The target is an ANTAR domain-containing protein from Streptomyces. Its binding site lies along helices, where exposed hydrophobic side chains sit among charged and polar ones.

Target sequence: MPTDGGSERIFELQEEVQQLKEAVVSHAVVDQAIGMIVALGRVAPDQGWAVLKDVSQHTNTKLRNVAEMILIWGRTGTMPEEIRAELEDALDRYGPTQIPGAPPER

The starting design, a 79-residue minibinder with two helices joined by a loop: SSSERLERLLRKFERKVRDAIELKEEARAAMEEAEDDDDGDGREDLRRWFRIWRKFERALEEAEEALEELMRQAAREAA

Folding the sequences together gives this model.
Amino acid sequence: MPTDGGSERIFELQEEVQQLKEAVVSHAVVDQAIGMIVALGRVAPDQGWAVLKDVSQHTNTKLRNVAEMILIWGRTGTMPEEIRAELEDALDRYGPTQIPGAPPER
Amino acid sequence: SSSERLERLLRKFERKVRDAIELKEEARAAMEEAEDDDDGDGREDLRRWFRIWRKFERALEEAEEALEELMRQAAREAA
Repeated sequence: MPTDGGSERIFELQEEVQQLKEAVVSHAVVDQAIGMIVALGRVAPDQGWAVLKDVSQHTNTKLRNVAEMILIWGRTGTMPEEIRAELEDALDRYGPTQIPGAPPER
Repeated sequence: SSSERLERLLRKFERKVRDAIELKEEARAAMEEAEDDDDGDGREDLRRWFRIWRKFERALEEAEEALEELMRQAAREAA
């Protein structure tokens, strides 16, 4: 027999599931931001991750929040100046010469 | 019995949620290792993280399936 708290327990577990689903959504935002960094910097996907990580660390901003700012920039053309400066710095480190097997730029 | 079936389904749902939470925590730890890695690229850490994350996604799907099964059984017993 379920205990008297069975309905309350189900509600608690559903809240946990909702938090887990939010984590999945947050990861999708990170993947999309990596894709934008790859396109902007002409870097490999794991270098796009490294760029995102560097910006997050240098600005003390959670990775997901940096990713969201990059996506907002894609829609609006605006980005906080601190984030833009760090993104440009990180892209200079990884540069277009890091894409394996890419054709030479002409 | 129906009461016993609801209790079994609730325990299954709880276990599936616990499994998903544990995998999410493992993925979080792997992400922190990848973020803290100063040795240059962290590719192995990133690959490990992706593998754990996919297991988490599967575990979350299983938890959702267990919830659906539980709710269907509860509706049948309430009818």

All structures here are predicted, and every verdict on binding is computed from their interfaces rather than measured. Mutations are always in the binder, and target residues are marked as such. Each variant is made from, and compared with, the working design, meaning the best so far.

What follows from Glu14→Gln + Leu70→Met? Glu14, in the first helix, touches target Leu13 and forms a salt bridge with target Arg9. Leu70, in the second, rests on target Ile10.

Prediction: The variant ranks lower and cannot be placed reliably on the target. Neutralizing the charge beside target Arg9 may contribute, though the methionine could also be responsible.

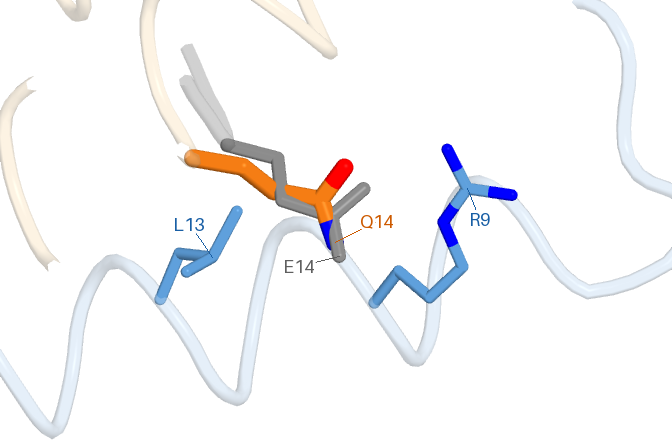
Glu14→Gln near target Arg9 and Leu13, with the old side chain gray, the new one orange and target residues blue. Dashes in these pictures mark polar contacts in a single prediction; only those that persist from model to model count as bonds in the text.

How does Ala20→Ile + Leu60→Phe fare? Ala20, in the first helix, grazes target Leu20, while Leu60, in the second, lies against target Leu20 and Lys21.

Prediction: The pair is computed to be unfavorable, leaving the binding geometry uncertain. Two larger side chains may crowd the same target leucine.

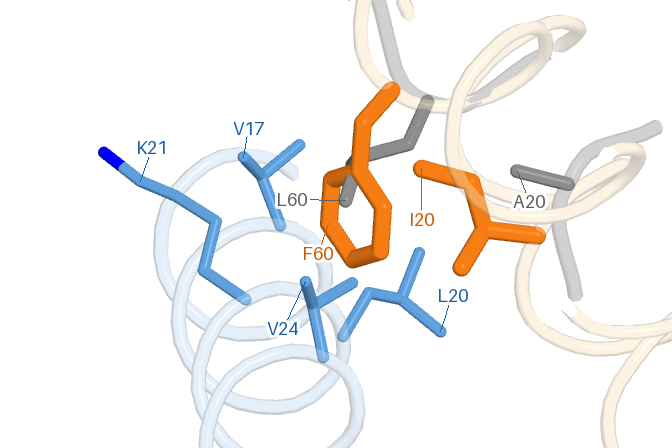
Ala20→Ile + Leu60→Phe, overlaid on the earlier pose, near target Leu20 and Lys21.

What does Val17→Ile do alone? This first-helix valine touches target Leu13.

Prediction: Predicted binding is weaker, and no dependable arrangement emerges. Isoleucine adds just one carbon, which suggests there is little spare room here.

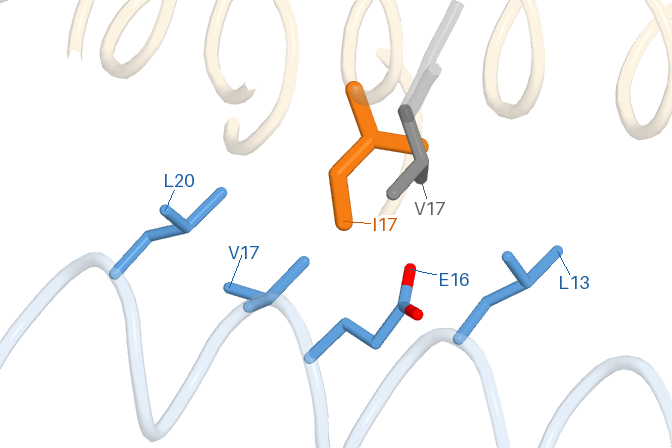
Val17→Ile near target Leu13, Glu16, Val17 and Leu20.

What about Glu7→Val + Glu64→Asp + Leu70→Arg? Glu7, in the first helix, has no lasting target contact. In the second, Glu64 pairs with target Lys21 and Leu70 touches target Ile10.

Prediction: The combination is predicted to be damaging, and its contacts are unresolved. Arginine may suit the hydrophobic target Ile10 poorly, and aspartate offers less reach toward the lysine.

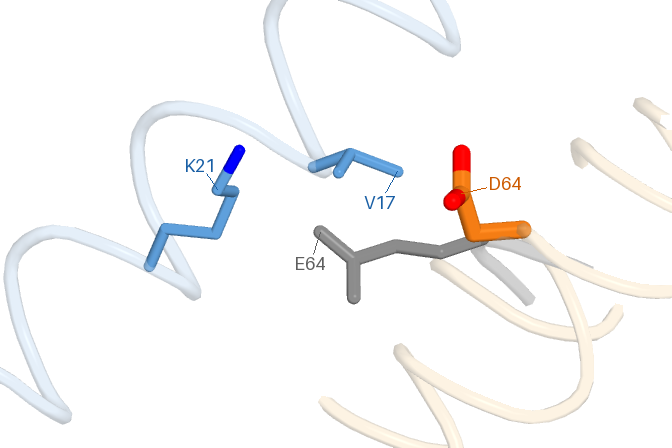
Glu64→Asp, overlaid on the earlier pose, near target Val17 and Lys21.

How does Leu67→Asp compare? Leu67, in the second helix, lies against target Gln14.

Prediction: It ranks higher and becomes the working design. Asp67 keeps the contact and adds a hydrogen bond, so the glutamine's amide probably prefers a polar partner. Elsewhere, binder Phe13 gains contact with target Gln14, binder Met31 with target Leu63, and binder Trp49 with target Val30.

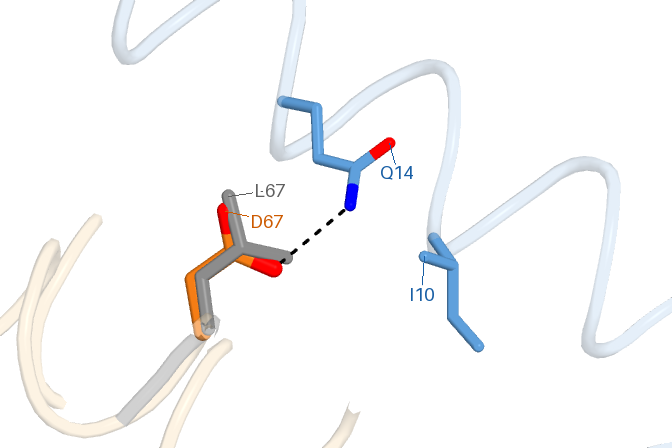
Leu67→Asp near target Ile10 and Gln14.

What happens with Phe13→Val + Arg43→Asn + Trp49→Gly? Phe13, in the first helix, covers target Leu13, Gln14 and Val17. In the second, Arg43 pairs with target Asp46, and binder Trp49 touches target His27, Val30 and Trp49.

Prediction: Predicted binding is far weaker, with no trustworthy placement. Removing two aromatic side chains and a charge probably costs both packing and electrostatic attraction, and glycine may loosen the helix.

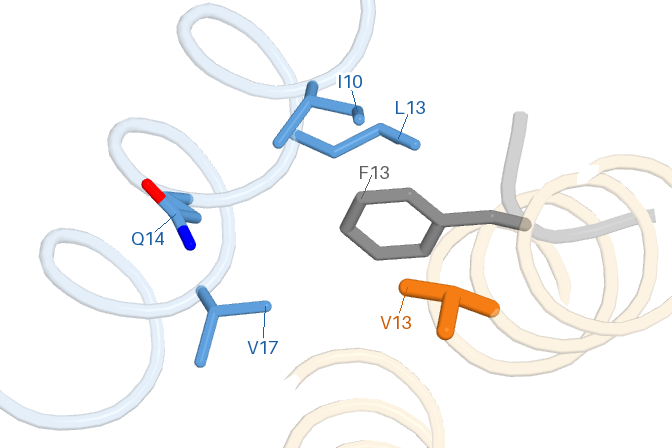
Phe13→Val near target Leu13, Gln14 and Val17.

Where does Leu10→Met + Ala34→Asp + Asp67→Thr rank? In the first helix, Leu10 touches target Ile10 and the Ala34 backbone hydrogen-bonds to target Lys53. Asp67 bonds to target Gln14.

Prediction: It ranks lower, and its position on the target is unclear. Threonine may not reproduce the aspartate's hydrogen bond, but that change is not isolated.

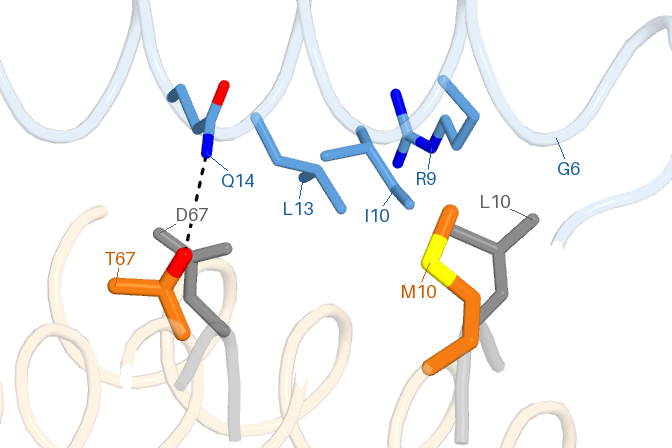
Leu10→Met + Asp67→Thr near target Ile10, Leu13 and Gln14.

What comes of Phe13→Tyr + Ile21→Val + Lys24→Val, all in the first helix? Phe13 covers target Leu13, Gln14 and Val17, Ile21 meets target Leu20, and Lys24 spans target Leu20 and Ala23.

Prediction: The set is predicted to be tolerated, ranking about level, and is not carried forward. Tyr13 keeps the ring's contacts and hydrogen-bonds to the backbone of target Gln14. Both valines touch target Leu20, and Val21 also reaches target Glu16. Val24 misses target Ala23 and binder Met31 loses target Leu63, so gains and losses may cancel.

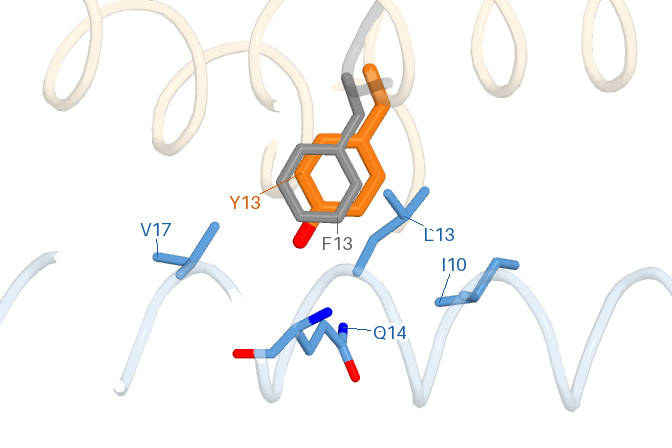
Phe13→Tyr near target Leu13, Gln14 and Val17.

How does the design respond to Val17→Ser + Phe56→Tyr? Binder Val17 touches target Leu13 and Glu16, and Phe56, in the second helix, covers target Leu20 and Val24.

Prediction: The pair is computed to be strongly unfavorable, without a reliable complex. Both mutations bring hydroxyls toward hydrophobic surfaces, where shedding water is probably costly.

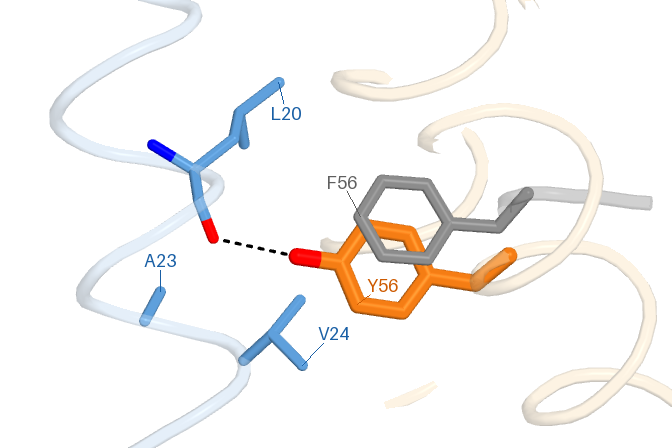
Phe56→Tyr near target Leu20, Ala23 and Val24.

What is the effect of Val17→Phe + Glu35→His + Asp67→Thr? Binder Val17 meets target Leu13 and Glu16, and Asp67 bonds to target Gln14. Late in the first helix, the Glu35 backbone hydrogen-bonds to target Gln57.

Prediction: The variant ranks far lower, and its contacts cannot be assigned. Crowding at binder position 17 would fit the isoleucine result, though the other mutations may contribute.

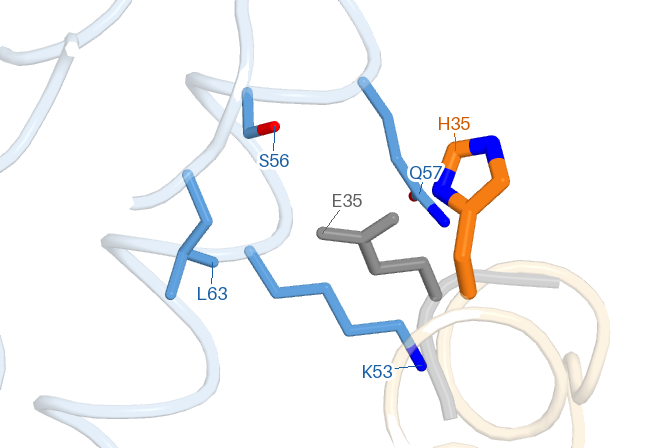
Glu35→His, overlaid on the earlier pose, near target Lys53, Gln57 and Leu63.

How does Glu14→Asn + Arg43→Pro + Phe56→Val perform? Glu14 and Arg43 form salt bridges with target Arg9 and Asp46, respectively, and Phe56 covers target Leu20 and Val24.

Prediction: It is predicted to be severely damaging, with no convincing docking geometry. Lost charges, a helix-breaking proline and a smaller hydrophobic side chain are all plausible causes.

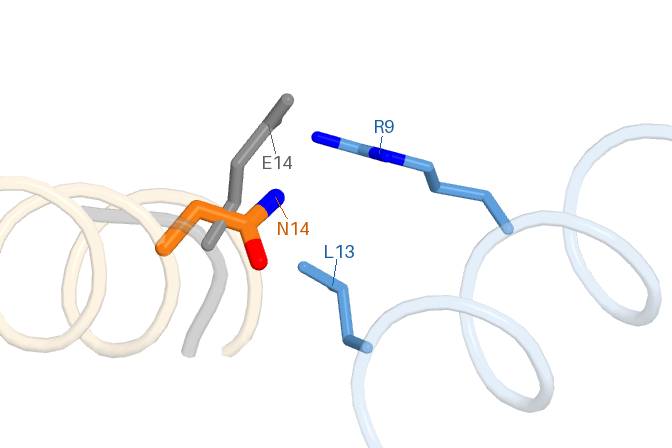
Glu14→Asn, overlaid on the earlier pose, near target Arg9 and Leu13.

What follows from Trp49→Tyr + Phe50→His in the second helix? Binder Trp49 touches target His27, Val30 and Trp49, while Phe50 meets target His27.

Prediction: The variant is predicted to bind more tightly and becomes the working design. Tyr49 touches and hydrogen-bonds to target His27, and His50 only brushes target Asp31. More polar rings may suit this partly polar patch, though neither mutation is tested alone.

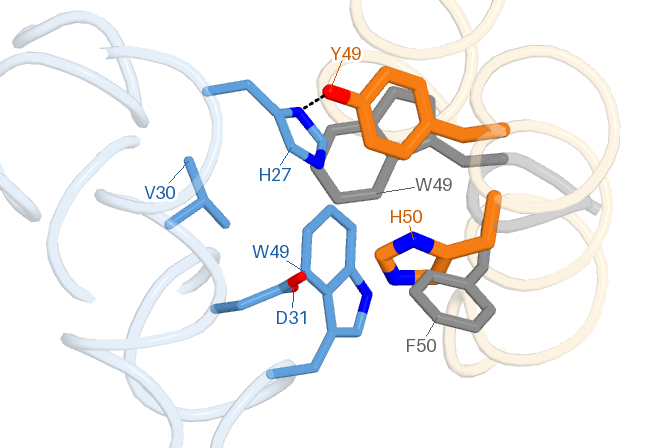
Trp49→Tyr + Phe50→His near target His27, Val30, Asp31 and Trp49.

What about Glu14→Asp + Glu35→Met + His50→Asn? Glu14 pairs with target Arg9, Glu35 now touches target Leu63, and His50 grazes target Asp31.

Prediction: Predicted binding is essentially unchanged, and the working design stays. Asp14 retains target Leu13 but lacks the salt bridge, and Asn50 has no stable partner. Met35 meets target Trp49 as binder Ala34 and Leu46 lose it. These contacts do not readily explain the level result.

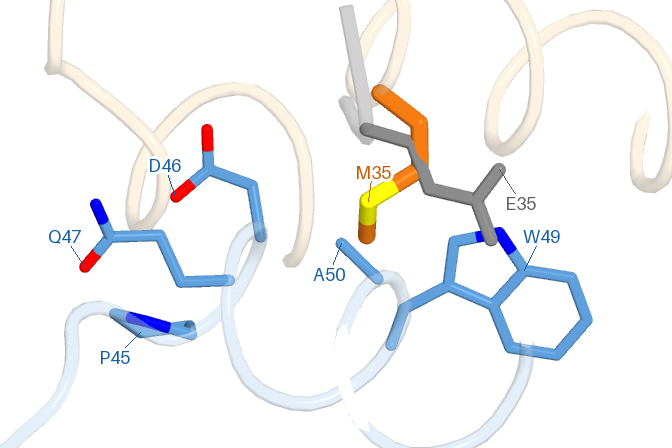
Glu35→Met near target Asp46, Trp49 and Ala50, with the old binder overlaid on the new pose.

How does Glu14→Lys + Glu35→Leu fare? Glu14 pairs with target Arg9, and Glu35 rests on target Leu63.

Prediction: The variant is predicted to bind more weakly. Leu35 meets target Lys53. Lys14 still touches target Leu13 but puts a positive charge beside target Arg9, making repulsion a likely contributor.

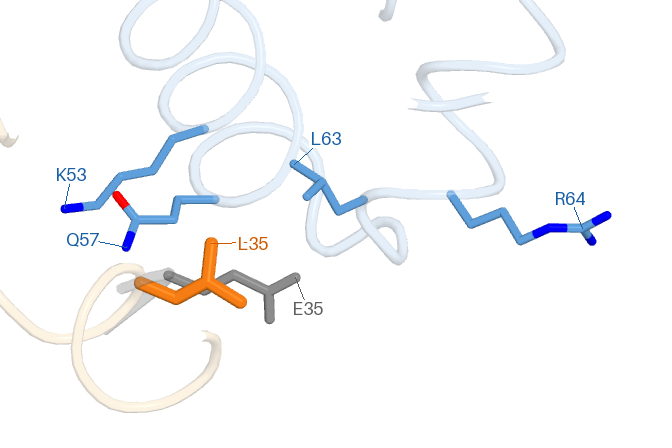
Glu35→Leu near target Lys53, Gln57 and Leu63.

What happens with Glu14→Asp + Asp37→Ser + Gly42→Phe? Glu14 pairs with target Arg9, the loop backbone at Asp37 bonds to target Lys53, and Gly42, in the second helix, scarcely reaches target Trp49.

Prediction: The set is predicted to be advantageous and is carried forward. Asp14 keeps the salt bridge here, Ser37 keeps the backbone bond, and Phe42 spreads over target Trp49, Ala50 and Lys53. Filling space that glycine leaves empty is a plausible benefit, although the ring's share is not isolated.

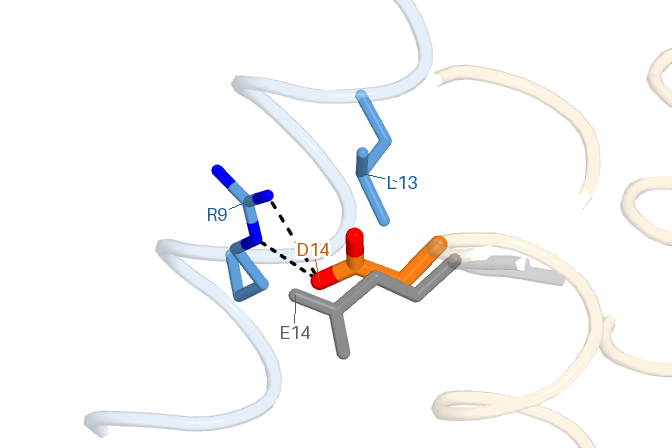
Glu14→Asp near target Arg9 and Leu13.

Where does Met31→Leu + Ala34→Val + Glu35→Met rank? In the first helix, Met31 touches target Trp49 and Ala34 now just brushes target Lys53. Glu35 hydrogen-bonds to target Gln57 and the backbone of target Leu63.

Prediction: It ranks far higher and becomes the working design. Leu31 spans target Trp49 and Leu63, and the Val34 backbone bonds to target Lys53. Met35 lies against target Lys53 and Leu63, keeping the backbone bond to target Gln57. Better hydrophobic packing probably outweighs lost hydrogen bonds, including that from binder Tyr49 to target His27.

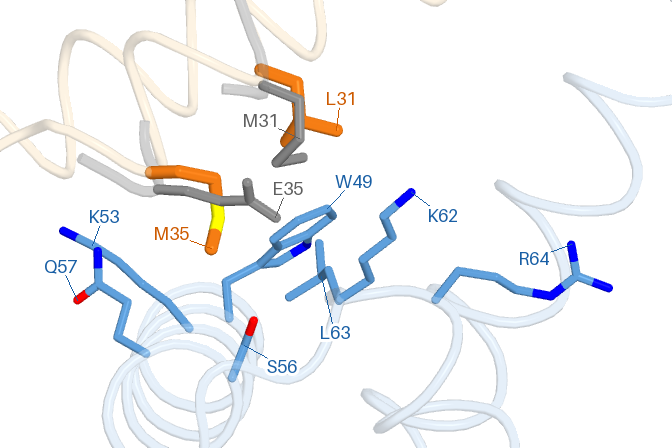
Met31→Leu + Glu35→Met near target Trp49, Lys53, Gln57 and Leu63.

What comes of Lys24→Leu + Met35→Lys + Glu64→Asp? Lys24 touches target Leu20 and Ala23, Met35 meets target Lys53 and Leu63, and Glu64 both lies against and pairs with target Lys21.

Prediction: The combination is computed to be unfavorable and is set aside. Leu24 keeps the same partners, Lys35 loses contact with target Lys53, and Asp64 retains the salt bridge without the packing. Reduced packing against the two target lysines may explain the decline.

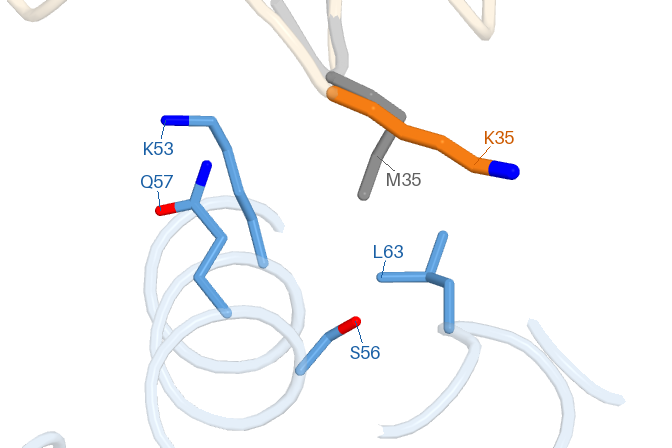
Met35→Lys near target Lys53, Gln57 and Leu63.

The best design overall carries Glu14→Asp + Met31→Leu + Ala34→Val + Glu35→Met + Asp37→Ser + Gly42→Phe + Trp49→Tyr + Phe50→His + Leu67→Asp. It ranks far higher than the start, and its interface is predicted with confidence.

Final sequence: SSSERLERLLRKFDRKVRDAIELKEEARAALEEVMDSDDGDFREDLRRYHRIWRKFERALEEAEEADEELMRQAAREAA

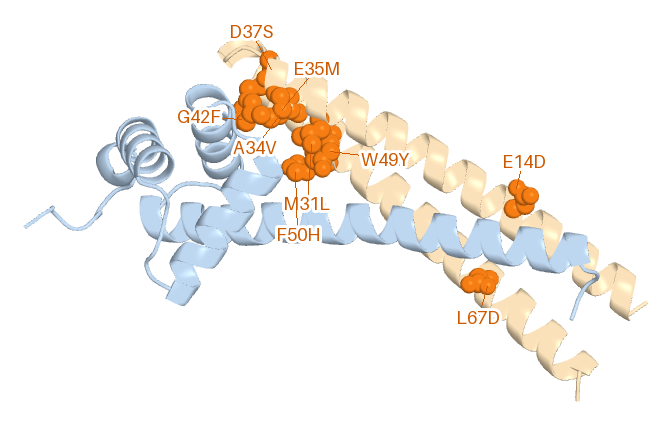
The final complex, with the target pale blue, the binder pale orange and side chains that differ from the start as orange spheres.

The predictions favor a hydrophobic binder face along target Ile10, Leu13, Val17, Leu20 and Val24. The binder supplies it through an aromatic ring at position 13, a compact Val17, and Ile21, Trp53, Phe56, Leu60 and Leu70. Around target Trp49, Lys53 and Leu63, they favor a second nonpolar group, comprising binder Leu31, Met35, Phe42 and Leu46, with nearby backbone hydrogen bonds to target Lys53 and Gln57.

The favored polar partners are an acidic side chain at binder position 14 for target Arg9, binder Arg43 for target Asp46, binder Glu64 for target Lys21, and binder Asp67 for target Gln14. Polar rings appear to suit binder positions 49 and 50.

The predictions argue against enlarging binder Val17. More tentatively, because the mutations come in groups, they also discourage hydroxyls at binder positions 17 and 56, positive charges at 14, 35 and 70, small replacements for the aromatics at 13, 49 and 56, and new glycines or prolines within the second helix.